# A nanobody against a helical face of a YCII-related protein

How do you cover a hydrophobic patch while satisfying the charges around it? That is the problem posed by this site on the YCII-related domain-containing protein from Propylenella binzhouense, where helices display alanines and a phenylalanine among glutamates and arginines.

Here is the target: MEIPVAELDVEKERARRAAEGMRLYMVFMEPREGAGDRSAIRGEHFAFVNALEHSGRLVAGGPLVDEASGKVLGRGVFILRGASLGEVEAIMREEPFHRNGFRDIVVHAWRLAEGELLSLLRDREPEA

And here is the starting nanobody: EVQLVESGGGLVQAGGSLRLSCVASGITISTSVIAWYRQPPGNERDWVATILGSLTLYADSVKGRFTVSRDNAKNTLYLQMNSLEPEDTATYYCWDARNNIWGQGTLVTVSS

Backbone model:
């Protein structure tokens, strides 16, 4: 049963979403101006991404794309699991493009509060 | 120029422990992204763990049982393997991500 918007108790709905949401971490990666060619450490970058993925920390990630041209913008987003903002920041400090001065990184604690992704991640949570 | 040499493999009973070594030359372990992989008999190489600076990440299958450490003075990476299971039987390799260099591997056999 759907509740009409006019009858919605905004404060109760906000509290419900806060209680039922999942804490994740959004990571924004931006190229640094003038950093130069990073091809020599591309292998290390992919090793880092692979380790995040196979250790169960990488929920999603990928480059931003310019819609008009289809070109990859050199900017990217990761969505990570972690115990705290500090833990995720420490992990991302070791990201090879960032560690070698090619990218700047910003991490935000993010509450995944609605949508299909929340349901999918809850269905895949380990039970053992 | 870059060489990685694994050692320390052998036969061990289930529940036992073993420490593998990866001695590096031509690179500096403390600043390198190095991974441990293993290849079970007749299977593909599987990722085990990666050390990146002060961070180490582990595959779920070994988390809590295996620990990576390094001795920078000896330019050596270690894989301490505890609570070994027959499924851990494999040839273990270290891998330098920057140069895409593999060691020759060391065989670990875990008997039940």
């Amino acid at each position: 049963m759907e509740i009409p918007v006019a009858e919605l108790d905004v404060e109760k709905e906000r509290a419900r979403r806060a209680a039922e949401g999942m804490r994740l971490y959004m990571v924004f990666m931006e190229p640094r101006e003038g950093a130069g060619d990073r091809s020599a450490i591309r292998g290390e970058h992919f090793a880092f991404v692979n380790a995040l993925e196979h250790s169960g920390r990488l929920v999603a990630g990928g480059p931003l794309v310019d819609e008009a041209s289809g070109k990859v913008l050199g900017r990217g987003v990761f969505i990570l699991r972690g115990a705290s903002l500090g833990e995720v920041e420490a992990i991302m400090r070791e990201e090879p493009f960032h560690r070698n001065g090619f990218r700047d990184i910003v991490v935000h604690a993010w509450r995944l509060a609605e949508g299909e992704l929340l349901s999918l991640l809850r269905d895949r949570e380990p039970e053992a | 120029e870059v060489q990685l040499v694994e050692s320390g493999g052998g036969l061990v009973q289930a529940g036992g422990s073993l420490r593998l070594s990866c001695v590096a030359s031509g690179i500096t372990i403390s600043t390198s992204v190095i991974a441990w992989y293993r290849q079970p008999p007749g299977n593909e190489r599987d990722w085990v763990a990666t050390i990146l600076g002060s961070l180490t990440l582990y595959a779920d299958s070994v988390k809590g049982r295996f620990t990576v450490s390094r001795d920078n003075a000896k330019n050596t990476l270690y894989l301490q393997m505890n609570s070994l299971e027959p499924e851990d039987t494999a040839t273990y390799y270290c891998w330098d991500a920057r140069n895409n260099i593999w060691g020759q591997g060391t065989l670990v056999t875990v008997s039940s």

Every structure and binding effect here, however plausible, is computed rather than measured. Numbering is sequential along each chain, and each mutant is built from and compared with the incumbent, the best design so far.

At the start, the binder's CDR1 and CDR3 meet target E44, its framework W47 rests against target A51, H54 and S55, and its CDR2 reaches from target F48 to E94.

## The CDR2 leucines and CDR3

Our first mutant, L55H/L57F/R98P, is predicted to bind far worse. In the incumbent, the CDR2 leucines cover target A51, L52 and I91, while R98 in CDR3 forms a salt bridge with target E44. The mutant cannot be placed reliably, and no single swap can be blamed.

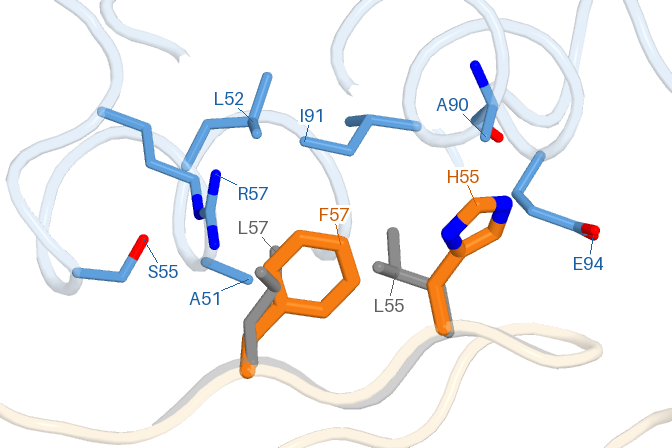
L57F and L55H overlaid on the earlier pose near target A51, L52, I91 and E94, with old side chains gray, new ones orange and target residues blue. Only one of the repeated predictions is pictured each time, with dashes for its possible hydrogen bonds; the description keeps to bonds found in a majority of the models.

G53R/L57N/A97F also has a strongly negative predicted effect. It makes binder position 57 polar and enlarges two small residues, G53 near target R99 and A97 against target E44. Crowding or lost hydrophobic contact could be responsible, but the new geometry is uncertain.

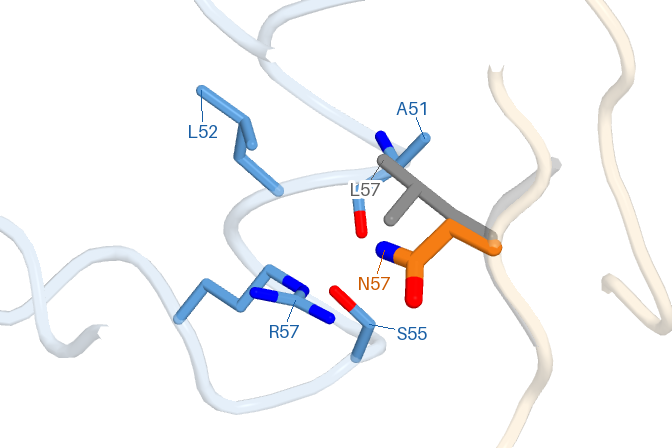
L57N overlaid on the earlier pose beside target A51, L52 and R57.

R98S alone is predicted to bind worse. Serine still touches target E44 and hydrogen-bonds to it, but the salt bridge is gone, suggesting that the charge itself contributes.

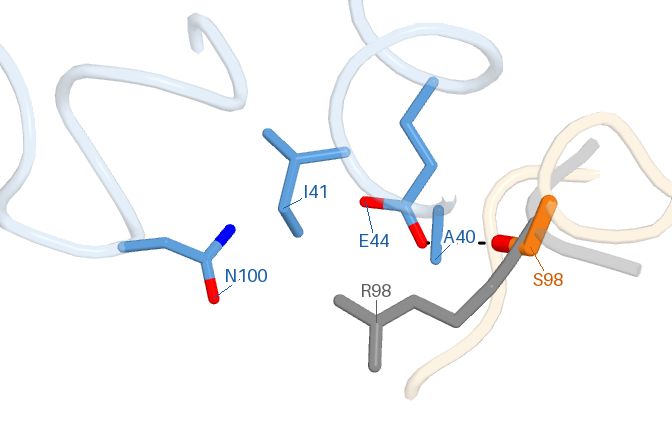
R98S with target A40, I41, E44 and N100.

Next door, A97T is predicted to destabilize the complex severely. The binder's alanine lies against target E44, perhaps with no room for a branched side chain, though there is no dependable pose to confirm that.

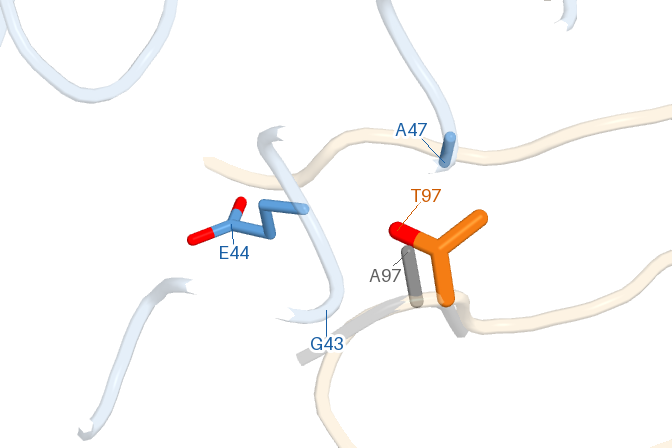
A97T with target G43, E44 and A47.

Back in CDR2, L57Y is predicted to bind much worse. Leucine nestles against target A51, L52 and R57, whereas tyrosine leaves the binding mode unresolved. A rigid ring may fit this spot poorly.

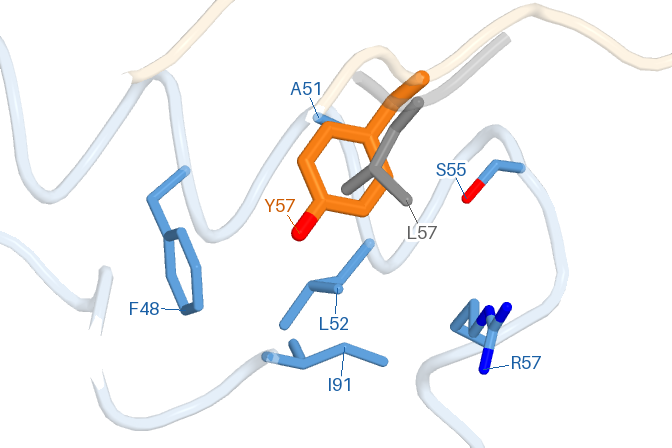
L57Y among target A51, L52, S55 and R57.

For V33Y/L57F/A97T, the predicted effect is strongly negative. It enlarges V33 in CDR1, another neighbor of target E44, and yields no trustworthy pose. Since A97T is damaging alone, we learn little about the other swaps.

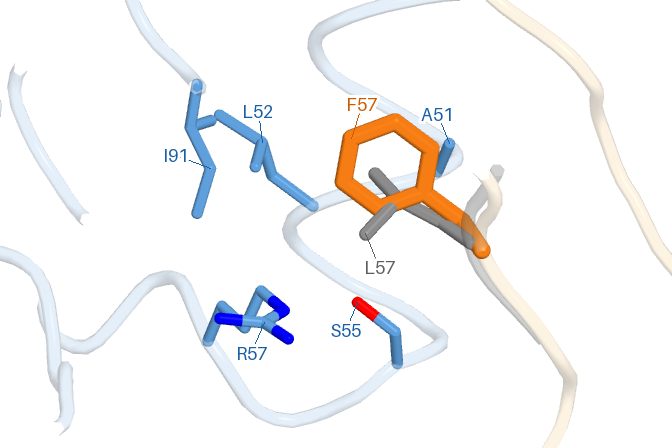
L57F overlaid on the earlier pose near target A51, L52 and R57.

T31I/L55F/R98H is predicted to bind far worse. In the incumbent, T31 of CDR1 only grazes target R99, while binder L55 and R98 make substantial contacts. A mostly neutral histidine would be a poor salt-bridge partner, but the new contacts cannot be established.

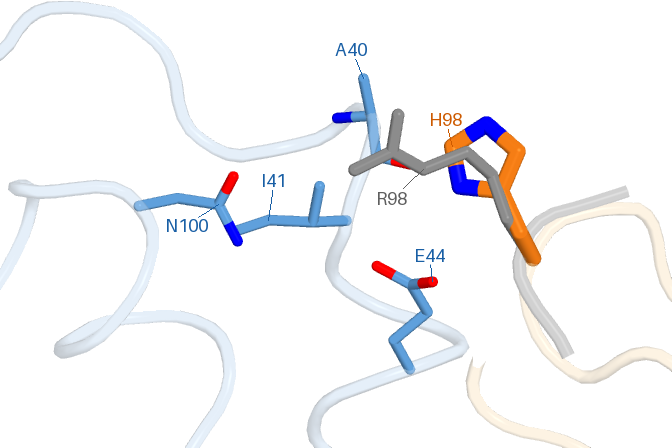
R98H with target A40, I41, E44 and N100.

## The rim of the interface

With S32R, in CDR1, predicted binding is essentially unchanged. Either side chain merely brushes target E44. Binder V33 gains a backbone hydrogen bond to that glutamate and binder L52 reaches target P96, but without evident benefit, so we keep the starting design.

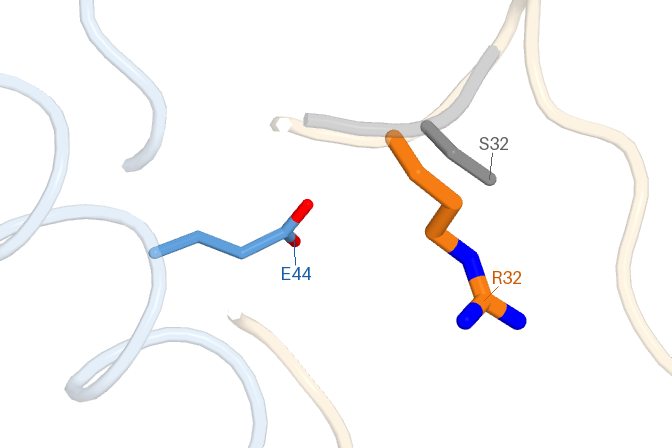
S32R beside target E44.

Y58W, in CDR2, is predicted to bind better and becomes the incumbent. Both rings only skim target S55. Elsewhere, binder L52 gains contact with target P96, while binder L57 loses touch with target L52. These small changes do not clearly explain the gain.

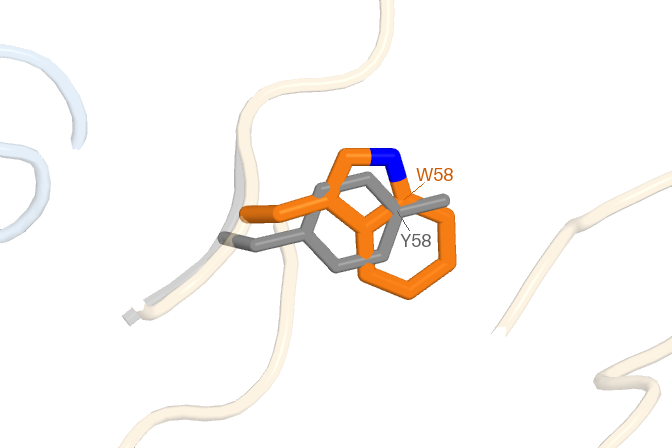
Y58W, with no target residue close enough to be drawn.

## CDR2 and the surface around target F48 and P96

On this background, T50H/L52F/S54P is predicted to destabilize the complex greatly. The incumbent's T50 meets target A51, and its L52 meets target F48 and P96. The rings might fit badly, or proline might distort CDR2; without a credible pose we cannot tell.

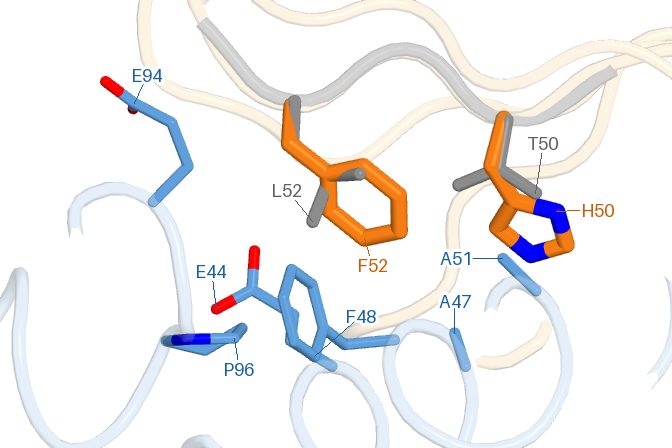
L52F and T50H with target A47, F48, A51 and P96.

S32H/T50Y/L52Y is predicted to bind far better, and all three swaps join Y58W in the incumbent. Binder Y50 spreads over target A47, F48 and A51, where threonine reached only A51. Binder Y52 gives up target F48, lies against P96 and R99, and hydrogen-bonds to N100. Binder H32 remains marginal.

Nearby, binder L55 picks up target F48 and binder S54 regains a hydrogen bond to target E94, although binder D96 comes close to the like-charged target E44. The tyrosines look like the main contributors, but this mutant alone cannot divide the credit.

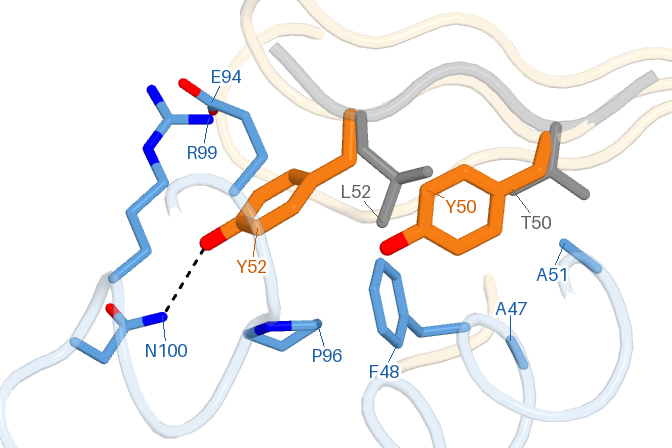
L52Y and T50Y with target A47, F48, A51, P96, R99 and N100.

The predicted effect of T31I/Y50T/R98L is strongly negative. Binder position 50 retreats to target A51 alone, and I31 finds no lasting partner. Binder L98 touches target I41 and E44 but cannot form the salt bridge. A new hydrogen bond from binder H32 to target E44 apparently fails to compensate.

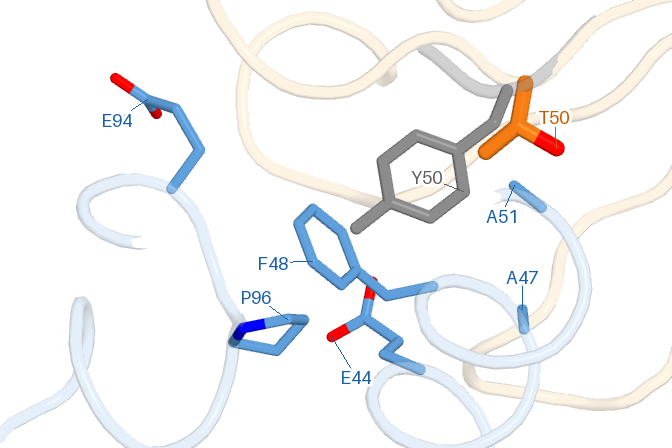
Y50T with target A47, F48 and A51.

V33L/Y50N/L55G is predicted to bind much worse. Binder L33 adds contact with target A47 and F48, and binder N50 hydrogen-bonds to the backbone of target A47. Those gains seem outweighed by losing the ring at 50 and the leucine at 55, which covered target F48 and I91.

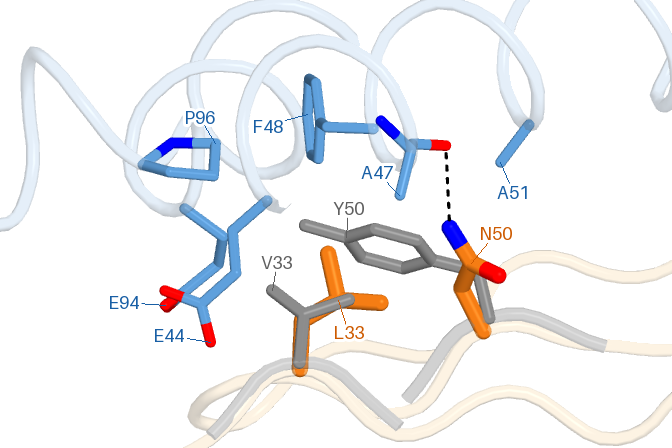
Y50N and V33L with target E44, A47, F48 and A51.

Y52L/L55I/R98L is predicted to destabilize the complex. Binder position 52 returns to target F48 and loses its hydrogen bond, binder I55 trades target F48 for A90, and the salt bridge disappears. The pose also shifts, letting binder Y50 hydrogen-bond to target H54, which may cushion the losses.

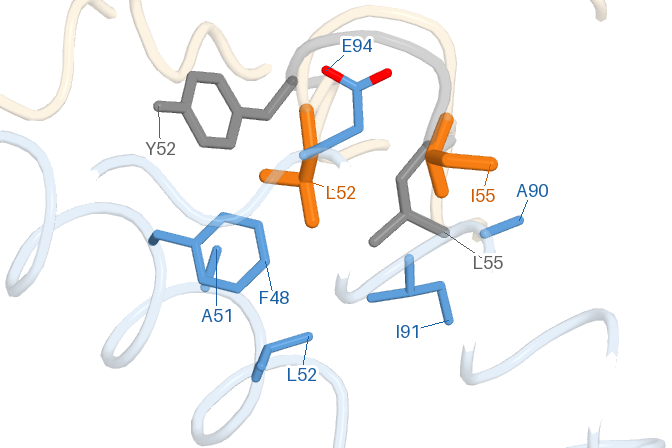
Y52L and L55I near target F48, A90, I91 and E94, with the old binder overlaid on the new pose.

Y52R/W58Y/W95E is predicted to bind far worse. It undoes the swap at 58, puts a positive charge where tyrosine met target R99, and puts a negative one where the CDR3 tryptophan covered target A47. Each could be costly, but no reliable arrangement emerges.

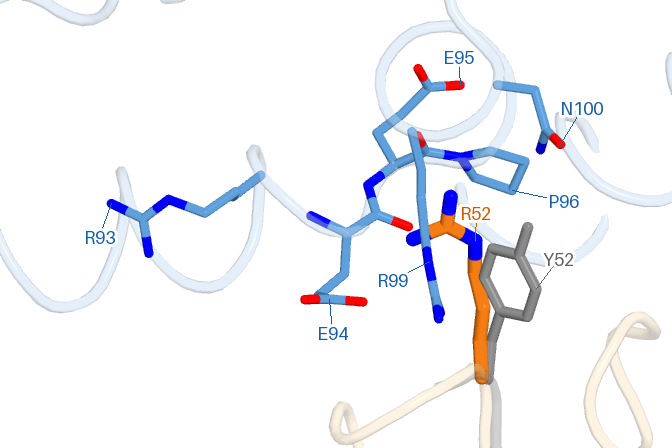
Y52R overlaid on the earlier pose near target E94, P96, R99 and N100.

For Y52F alone, the predicted effect is strongly negative. The ring still rests against target P96 and R99, but without the hydroxyl there is no hydrogen bond to target N100. That suggests an aromatic residue here owes much of its value to this bond.

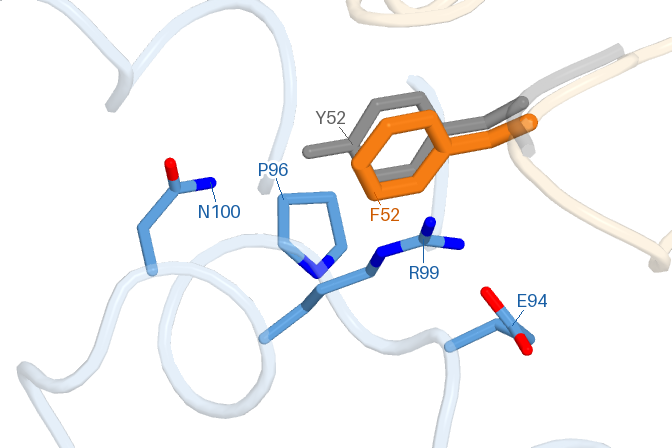
Y52F with target E94, P96, R99 and N100.

V33S/Y50T/G53K is predicted to destabilize the complex greatly. Binder S33 preserves the contacts with target E44, but threonine at 50 again abandons target A47 and F48, and binder K53 sits against the like-charged target R99. Lost packing and repulsion may both contribute.

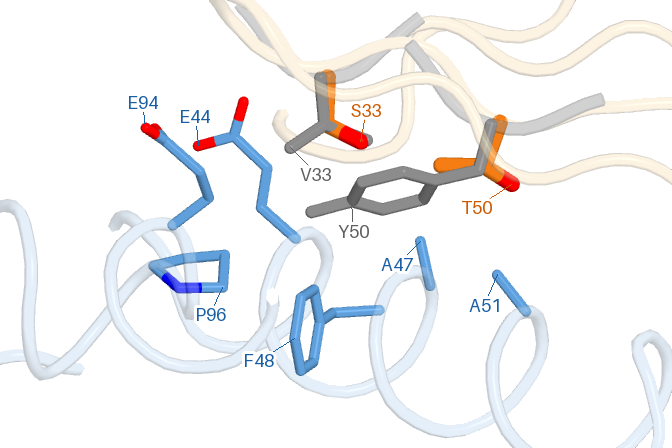
Y50T and V33S with target E44, A47, F48 and A51.

## The whole interface

The best design carries S32H/T50Y/L52Y/Y58W and is predicted to bind far better than the start, with a confidently modelled interface.

Its sequence is: EVQLVESGGGLVQAGGSLRLSCVASGITISTHVIAWYRQPPGNERDWVAYIYGSLTLWADSVKGRFTVSRDNAKNTLYLQMNSLEPEDTATYYCWDARNNIWGQGTLVTVSS

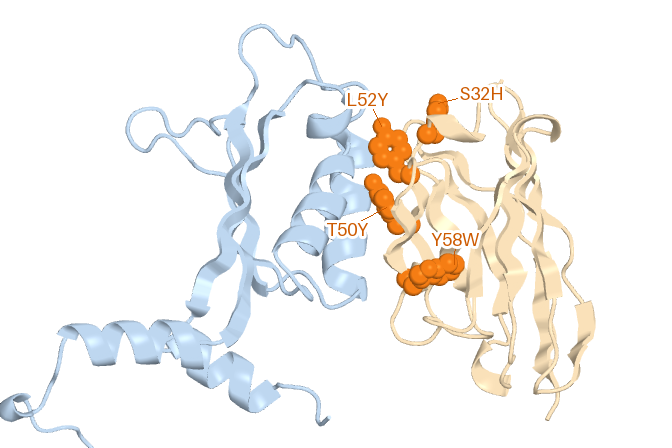
The final complex, with the target pale blue, the binder pale orange and side chains that differ from the start as orange spheres.

So what does this target want? The predictions favor two tyrosines in CDR2: one at 50 to cover target A47, F48 and A51, and one at 52 to lie on target P96 and R99 while hydrogen-bonding to N100. They favor arginine at binder position 98 to pair with target E44, and tryptophan at 58 for less obvious reasons. Binder W47, L55, L57 and W95 supply the surrounding hydrophobic contact, while binder S54 and the V33 backbone hydrogen-bond to the target's glutamates.

The clearest things to avoid in the binder are removing the hydroxyl at 52, giving up the charge at 98, and placing threonine at 97 or tyrosine at 57. More tentatively, the combined swaps argue against shrinking position 50 or adding positive charge beside target R99.